Antibody Fv variants against a DUF1842 domain-containing protein

Target, a DUF1842 domain-containing protein from Desulfovibrionaceae: MPKLIYALMCADLIIDKESSSTSFIRTIEHAVVPELPSVLPPVYFASLWDLEGNEEAPFTVSLNLTDPSGQTTLLGIQEVAPATTVLHKMNFQLPGLKVEAEGKHLVSVAIKNGDNWETMAELPIFVFKSEGTA

Starting Fv, with heavy (HC) and light (LC) chains each numbered sequentially: VH: QVQLVQSGAEVKKPGASVKVSCKAFGYTFTKSPIHWVRQAPGQGLEWVGWINIKRGYTNYAQKFQGRVTMTRDTSISTAYMELSRLRSDDTAVYYCARLYNPEHGLDIWGQGTMVTVSS VL: DIQMTQSPSSVSASVGDRVTIACRASESIYYNLNWYQQRPGKAPQLLIYAGSLRFSGVPSRFSGSGSGTDFTLTINSLQPEDFATYYCQQRYSSRSTFGGGTKLEIK

Co-folded model of the target and the binder:
Amino acid sequence: MPKLIYALMCADLIIDKESSSTSFIRTIEHAVVPELPSVLPPVYFASLWDLEGNEEAPFTVSLNLTDPSGQTTLLGIQEVAPATTVLHKMNFQLPGLKVEAEGKHLVSVAIKNGDNWETMAELPIFVFKSEGTA
Amino acid sequence: QVQLVQSGAEVKKPGASVKVSCKAFGYTFTKSPIHWVRQAPGQGLEWVGWINIKRGYTNYAQKFQGRVTMTRDTSISTAYMELSRLRSDDTAVYYCARLYNPEHGLDIWGQGTMVTVSS
Amino acid sequence: DIQMTQSPSSVSASVGDRVTIACRASESIYYNLNWYQQRPGKAPQLLIYAGSLRFSGVPSRFSGSGSGTDFTLTINSLQPEDFATYYCQQRYSSRSTFGGGTKLEIK
């Protein structure tokens, strides 16, 4: 089963064409919004997986958002075709997260294992409502 | 085995209330929310609401706001839906169903409880 | 609330036929669409989740596709047990909604 090496949220990322190295631009741990509900600006979820000898097997990864009440929404799903490398980068470009409450939200990454989904990481994003305009 | 077992059929008059129970077996009740879905005779499925079992948070469909209350008793692994001020168009089969993996839909459903509202 | 429009409302088909059922959301729900099968007198059963993934034990003749607003359920080579009513459901918004259903009848 693939092993998650890192996962993070950021405002942008750059992948160098020649080296394939990734730069993460402004990591995200909280958001301040003028009103609720709100849609956050586009963000990236970036992850690196060690395939651990499973290079020829496809695997499927999901992202979920869990709000403070425990309600979940599916942000994305990607199936990874067999690769020739031992490390695989999997990045989700998210058009925007819809948030409906203040408090701790979790972006969870899960891998499909048989008929079930196994959470590999949970990234908190704290949402605050600003004192703002009506 | 994983299952949801609901209370028996009920006959009520308009203006009354009904409380339907849903007992969970074979899984950790507090780990999964319970949804309630109804179906009038010959009609489609209608989402009523859900309850977060661990925290007790609820969310209801707009048309049921103010008339429905969802609760649970974790000591007996049982969820409840109470619908008040019943009218004849509340006649339906009421189902409970669980959401286990967030990717999935409602994977296990109760057998349904027929609620008949007649004058 | 997000409206889910299913079409057709009913379809007649024969064993062995291929059937396609459509579901359209009033706004983007990304991948947050599930399909259920309901046999007469029974509770619904989950078939497809995340728009396209088969639930445990669902035969490979069932397939889902789509994202955003337009989704389809396809049943290849209908079997006698497939004659039932099919519902789509969105779980994108805090208030979930179902489509009106599609009744699949034997011709």
């Amino acid at each position: 089963m693939p092993k998650l090496i890192y996962a993070l949220m950021c405002a942008d990322l750059i992948i160098d064409k020649e080296s394939s190295s990734t730069s993460f631009i402004r990591t995200i741990e909280h958001a301040v919004v003028p009103e609720l509900p709100s849609v956050l600006p586009p963000v990236y979820f970036a992850s690196l997986w060690d395939l651990e000898g499973n290079e020829e097997a496809p695997f499927t990864v999901s992202l979920n958002l869990t709000d403070p009440s425990g309600q979940t929404t599916l942000l994305g799903i990607q199936e990874v075709a067999p690769a020739t490398t031992v490390l695989h980068k999997m990045n989700f470009q998210l058009p925007g997260l819809k948030v409906e409450a203040e408090g701790k939200h979790l972006v969870s990454v899960a891998i499909k294992n048989g008929d079930n989904w196994e959470t590999m990481a949970e990234l908190p994003i704290f949402v605050f409502k600003s004192e703002g305009t009506a | 085995q994983v299952q949801l077992v609901q209370s028996g059929a009920e006959v009520k008059k308009p203006g009354a209330s009904v409380k339907v129970s849903c007992k969970a077996f074979g899984y950790t009740f507090t780990k999964s929310p319970i949804h309630w879905v109804r179906q009038a005779p010959g009609q489609g499925l209608e989402w009523v609401g859900w309850i977060n079992i661990k925290r007790g948070y609820t969310n209801y469909a707009q048309k049921f706001q103010g008339r429905v209350t969802m609760t649970r008793d974790t000591s007996i692994s049982t969820a409840y839906m109470e619908l008040s001020r019943l009218r004849s168009d509340d006649t339906a089969v009421y189902y409970c169903a669980r959401l286990y993996n967030p990717e999935h839909g409602l994977d296990i459903w109760g057998q349904g409880t027929m609620v008949t509202v007649s004058s | 609330d997000i409206q889910m429009t299913q079409s057709p409302s009913s379809v007649s088909a024969s064993v062995g036929d291929r059937v396609t059922i459509a579901c359209r959301a009033s706004e983007s729900i990304y991948y947050n669409l599930n399909w259920y099968q309901q046999r007469p007198g029974k509770a619904p059963q989950l078939l497809i989740y995340a728009g396209s993934l088969r639930f445990s034990g669902v035969p490979s003749r069932f397939s889902g596709s789509g994202s955003g607003t337009d989704f389809t359920l396809t049943i290849n080579s209908l079997q006698p047990e497939d004659f039932a009513t099919y519902y789509c459901q969105q779980r994108y918004s805090s208030r979930s909604t179902f489509g009106g259903g599609t009744k699949l009848e034997i011709k």

The structures and binding effects described here are all model predictions, so experiments might show something different.

Candidate 1. With histidine in place of HC Glu103 and valine in place of LC Tyr49, computed binding goes down, and the starting design remains the incumbent. The glutamate hydrogen-bonds to target Ser62 and Asn64, the tyrosine to target Trp117, and both rest against that tryptophan. The variant cannot be placed reliably, so its contacts are unknown, and neither substitution can be blamed alone.

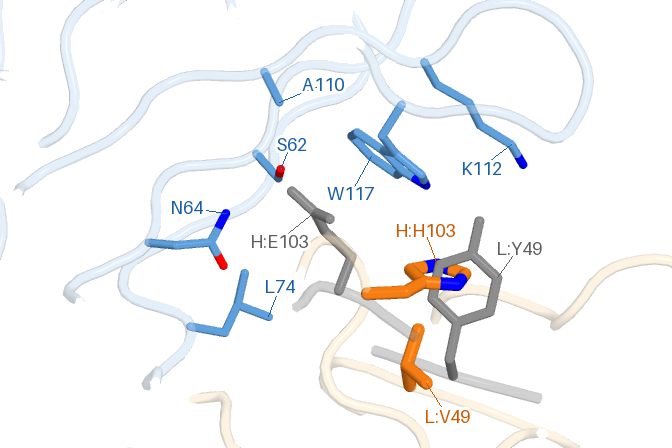
Histidine in place of HC Glu103 and valine in place of LC Tyr49 near target Ser62, Asn64 and Trp117, with old side chains gray, new ones orange and target residues blue. The close-ups each come from a single predicted structure, whose polar contacts are dashed; the text follows the consensus of the predictions, so the two can differ.

Candidate 2. Serine in place of HC Trp50 and histidine in place of LC Ser94 leave computed binding about level, and neither is kept. HC Ser50 gives up the tryptophan's contact with target Gln71. LC His94 trades a hydrogen bond to target Glu100 for one to Asp67, and lies against Gln71 and Glu100. A gain may be offsetting a loss.

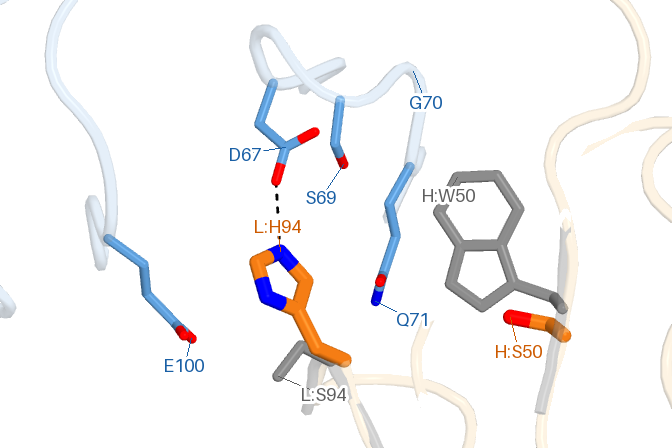
Serine in place of HC Trp50 and histidine in place of LC Ser94, with target Asp67, Gln71 and Glu100.

Candidate 3. Phenylalanine in place of HC Pro33 scores above the incumbent and is carried forward. Proline makes no lasting contact, whereas the aromatic ring reaches target Gly70 and Gln71. HC Trp50 also gains a hydrogen bond to target Gln71, although HC Pro102 loses touch with target Asn64. Fuller coverage of the glutamine probably explains the benefit.

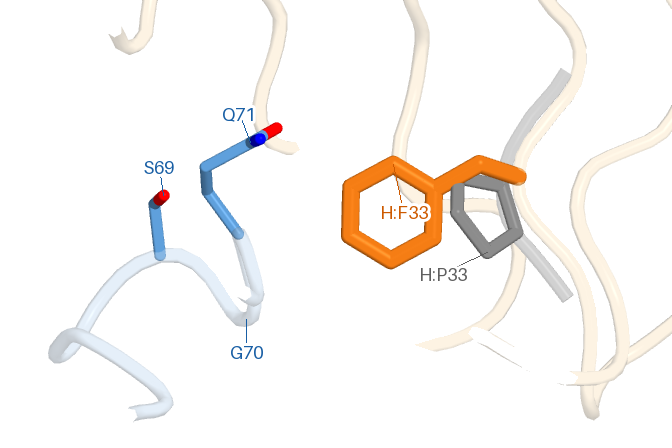
Phenylalanine in place of HC Pro33, beside target Ser69, Gly70 and Gln71.

Candidate 4. Leucine in place of HC Trp50 makes the Fv far less likely to bind, by the model, and is dropped. Tryptophan both covers target Gln71 and hydrogen-bonds to it. Leucine is smaller and has no side-chain donor, which may be why no dependable binding arrangement emerges.

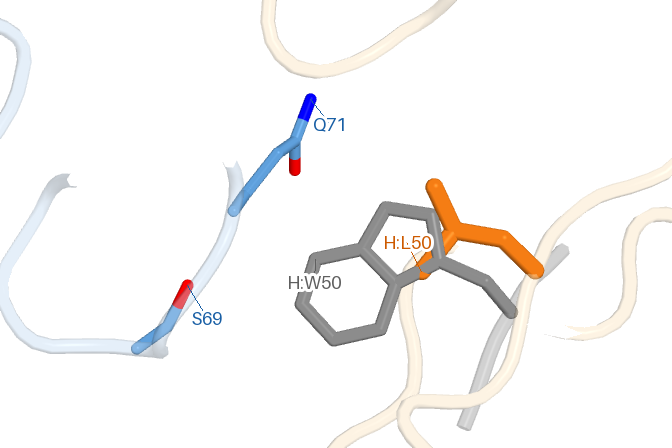
Leucine in place of HC Trp50, near target Ser69 and Gln71.

Candidate 5. Leucine in place of LC Ser94 is expected to hurt, so serine stays. Leucine touches target Gln71 and Glu100 and bonds to the latter through its backbone, but the serine's side-chain hydrogen bond is gone. A hydroxyl likely suits this acidic neighbor better than a hydrocarbon does.

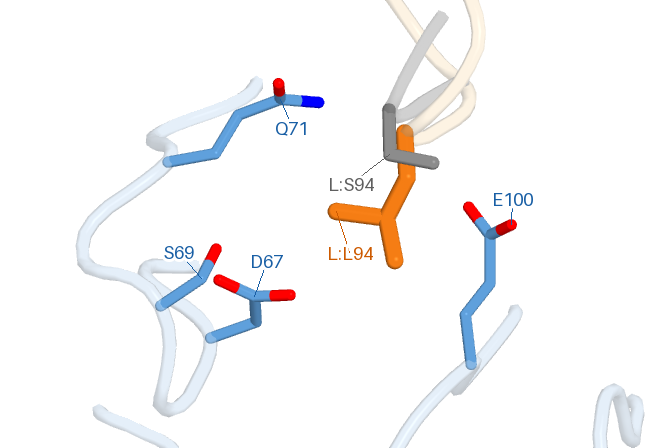
Leucine in place of LC Ser94, with target Gln71 and Glu100.

Candidate 6. With histidine in place of LC Asn32 and arginine in place of LC Tyr49, computed binding falls sharply, and the incumbent stands. The original residues hydrogen-bond to the target's Leu74 backbone and Trp117, respectively. The replacements may fail to reproduce those bonds, but the modelled complex is too uncertain to show this.

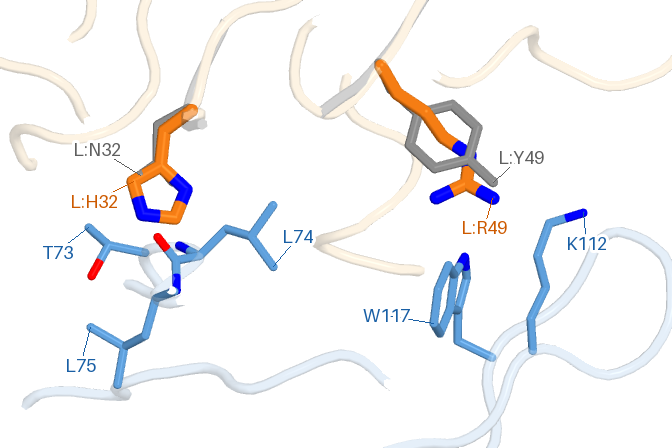
Histidine in place of LC Asn32 and arginine in place of LC Tyr49, overlaid on the earlier design's pose near target Leu74 and Trp117.

Candidate 7. Tyrosine in place of HC Trp50 scores far below the incumbent and is set aside. No trustworthy pose results, so an aromatic ring alone seems insufficient. The indole's shape and hydrogen bond to target Gln71 may both matter. Serine is tolerated in candidate 2, but alongside another substitution and before HC Phe33 and that bond appear.

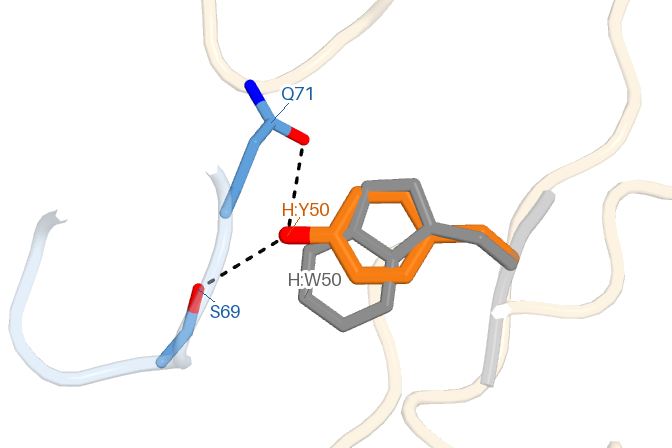
Tyrosine in place of HC Trp50, near target Ser69 and Gln71.

Candidate 8. Leucine in place of LC Asn32 and arginine in place of LC Ser56 lower computed binding, and neither is retained. They still touch target Leu74 and Asp115, respectively, but both hydrogen bonds vanish, and arginine forms no salt bridge in exchange. HC Trp50, HC His104 and LC Tyr49 lose hydrogen bonds too. Extra packing by the third HC loop apparently cannot compensate.

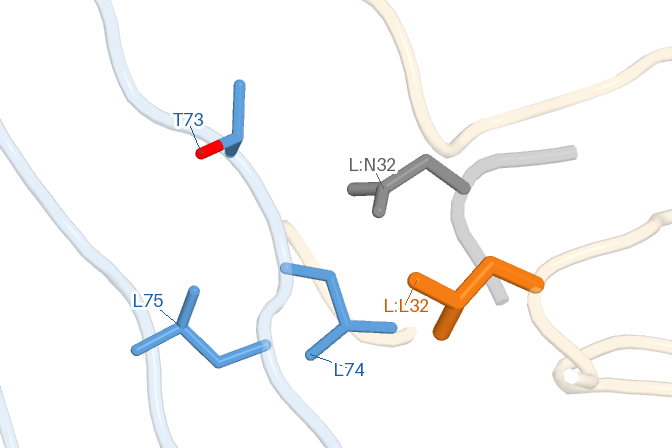
Leucine in place of LC Asn32, beside target Thr73, Leu74 and Leu75.

Candidate 9. Aspartate in place of LC Tyr49, together with tryptophan in place of LC Tyr92, is expected to hurt, leaving the incumbent unchanged. The tryptophan keeps contact with target Lys98 and extends to Thr73 and Leu75. The aspartate, however, loses the tyrosine's hydrogen bond and packing with target Trp117. That loss may dominate, though the pair does not separate the effects.

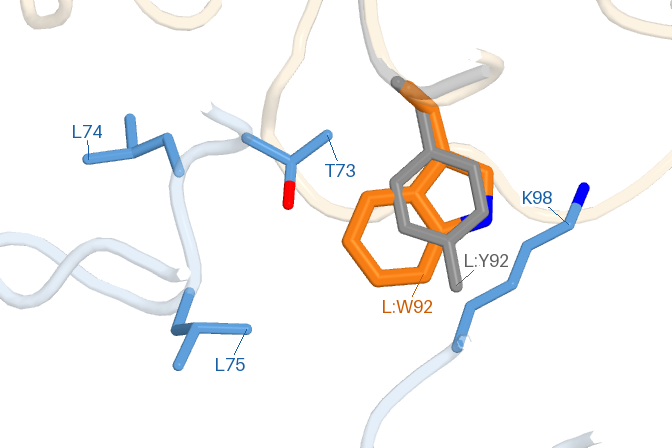
Tryptophan in place of LC Tyr92, with target Thr73, Leu75 and Lys98.

Candidate 10. With leucine in place of HC Glu103, computed binding goes up, giving a new incumbent. Leucine forfeits hydrogen bonds to target Ser62 and Asn64, yet nestles against Asn64 and Trp117. Burying a charge is costly, so a nonpolar side chain plausibly fits better beside the indole. Elsewhere, LC Tyr31 gains contact with target Leu74.

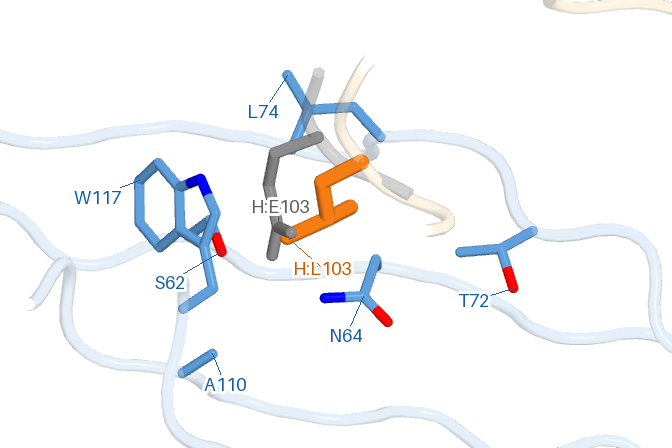
Leucine in place of HC Glu103, among target Ser62, Asn64 and Trp117.

Candidate 11. Leucine in place of LC Asn32, this time alone, sends computed binding steeply down and is discarded. Asparagine touches target Thr73 and Leu74 and hydrogen-bonds to the Leu74 backbone, while the variant has no reliably modelled position. Since the two side chains are similar in size, the amide's bond to the target strand is probably what counts.

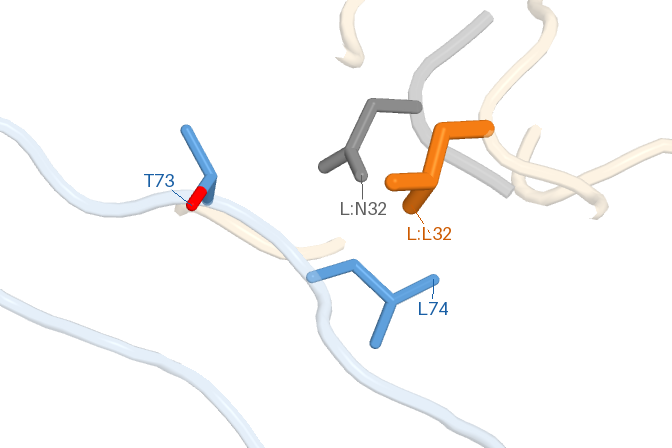
Leucine in place of LC Asn32, next to target Thr73 and Leu74.

Candidate 12. Leucine in place of HC Tyr57 scores about even with the incumbent and is not adopted. Either residue rests on target Ser69, suggesting that this contact needs no ring. A new hydrogen bond from HC Arg55 to the target's Pro68 backbone brings no evident net advantage.

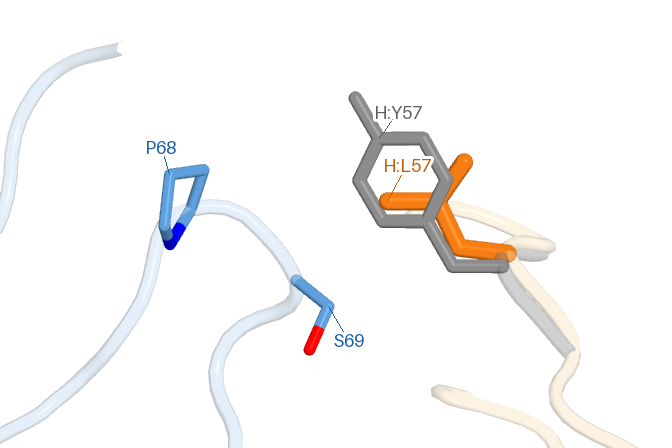
Leucine in place of HC Tyr57, beside target Pro68 and Ser69.

Candidate 13. With tyrosine in place of HC Leu103 and tryptophan in place of LC Glu27, the Fv is less likely to bind, by the model, and the incumbent holds. Tyrosine preserves the contacts with target Asn64 and Trp117 and adds a hydrogen bond to Asn64. Tryptophan removes a salt bridge to target Lys98 and finds no stable partner. The missing charge pair is a plausible cause, but the bulkier tyrosine could contribute.

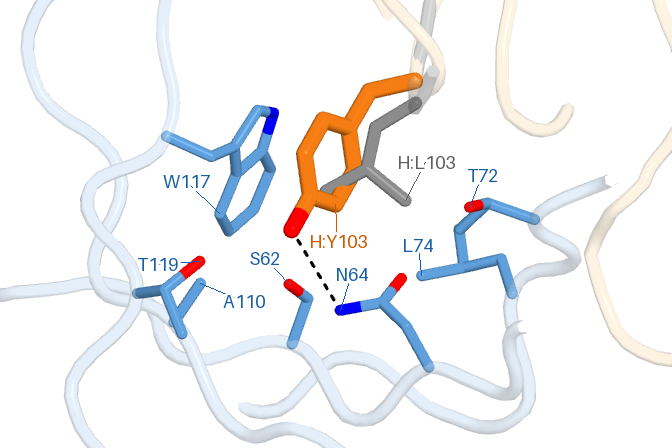
Tyrosine in place of HC Leu103, among target Ser62, Asn64 and Trp117.

Candidate 14. Leucine in place of LC Tyr49 scores below the incumbent, so tyrosine remains. This framework tyrosine hydrogen-bonds to target Trp117, while leucine makes no persistent contact. Its reach and hydroxyl seem important, consistent with the declines in the pairs containing valine, arginine or aspartate here.

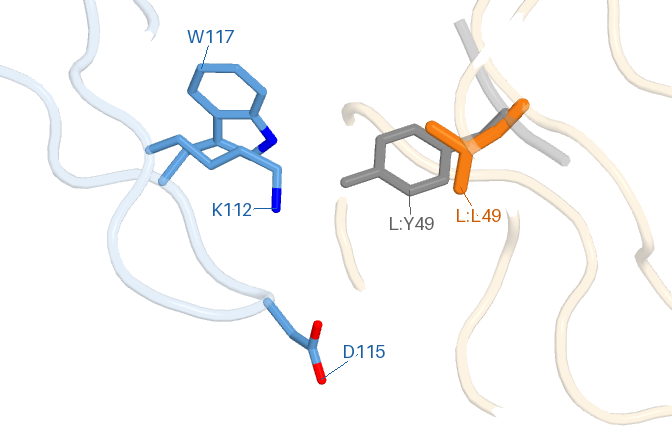
Leucine in place of LC Tyr49, near target Lys112, Asp115 and Trp117.

Candidate 15. Asparagine in place of HC Arg55 and leucine in place of LC Tyr30 are together expected to help, and both enter the incumbent. Arginine only grazes target Pro68, whereas asparagine hydrogen-bonds to the target's Ser69 backbone. Leucine settles against target Leu75, giving up the tyrosine's contact with Pro95 and bond to the Gly96 backbone. The new hydrogen bond, the nonpolar pairing or both could be responsible.

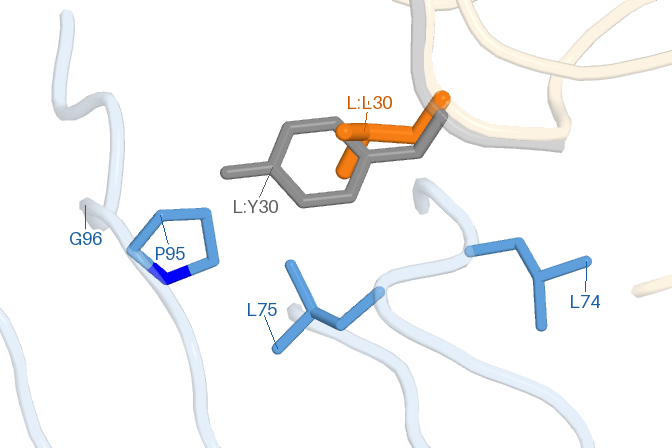
Leucine in place of LC Tyr30, with target Leu75, Pro95 and Gly96.

Candidate 16. Threonine in place of LC Ser93 leaves computed binding essentially unchanged, and serine is kept. Both hydrogen-bond to target Gln71 through their own backbone, which probably makes the extra methyl group unimportant.

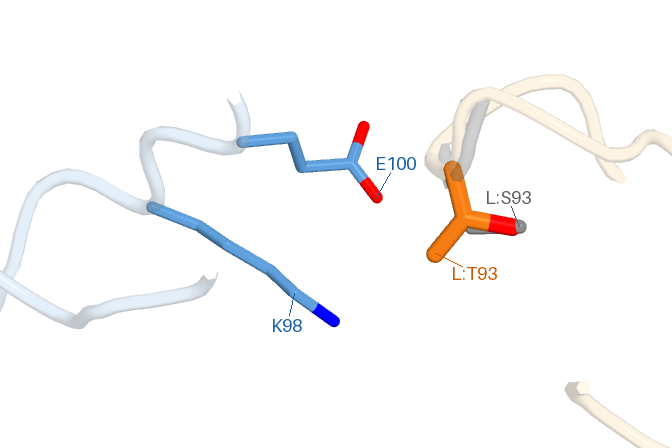
Threonine in place of LC Ser93, shown with target Lys98 and Glu100.

The best design is candidate 15, which carries HC Phe33, HC Asn55, HC Leu103 and LC Leu30. Its computed binding is far above that of the start, and its interface is predicted with confidence.

Final sequence: VH: QVQLVQSGAEVKKPGASVKVSCKAFGYTFTKSFIHWVRQAPGQGLEWVGWINIKNGYTNYAQKFQGRVTMTRDTSISTAYMELSRLRSDDTAVYYCARLYNPLHGLDIWGQGTMVTVSS VL: DIQMTQSPSSVSASVGDRVTIACRASESILYNLNWYQQRPGKAPQLLIYAGSLRFSGVPSRFSGSGSGTDFTLTINSLQPEDFATYYCQQRYSSRSTFGGGTKLEIK

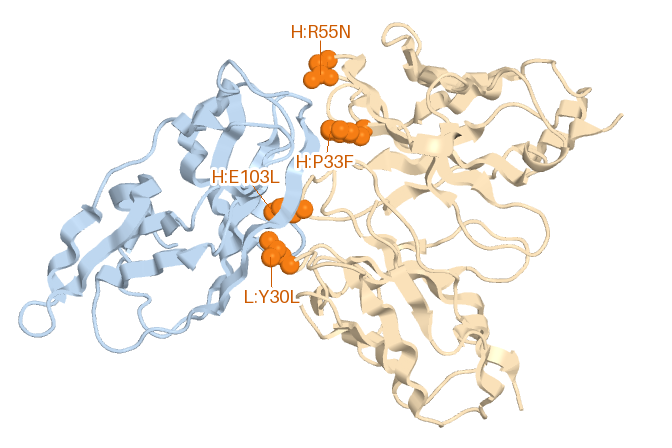
The whole final complex, with the target pale blue, the binder pale orange and side chains that differ from the start as orange spheres.

Around target Ser69 to Gln71, the predictions favor phenylalanine at HC 33 and tryptophan at HC 50, with HC Asn52 bonding to the target backbone. At target Trp117, they favor nonpolar leucine at HC 103 and a hydrogen-bonding tyrosine at LC 49. The target's Leu74 backbone is best served by the amide of LC Asn32, and its Glu100 by the small hydroxyl side chain of LC Ser94. HC Asn55 and LC Leu30 are favored as a pair, and an acid at LC 27, facing target Lys98, is probably worth keeping.

HC 57 tolerates leucine and LC 93 tolerates threonine. The predictions argue against leucine or tyrosine at HC 50, and against trading the hydrogen-bonding side chains at LC 32, 49 and 94 for purely nonpolar ones.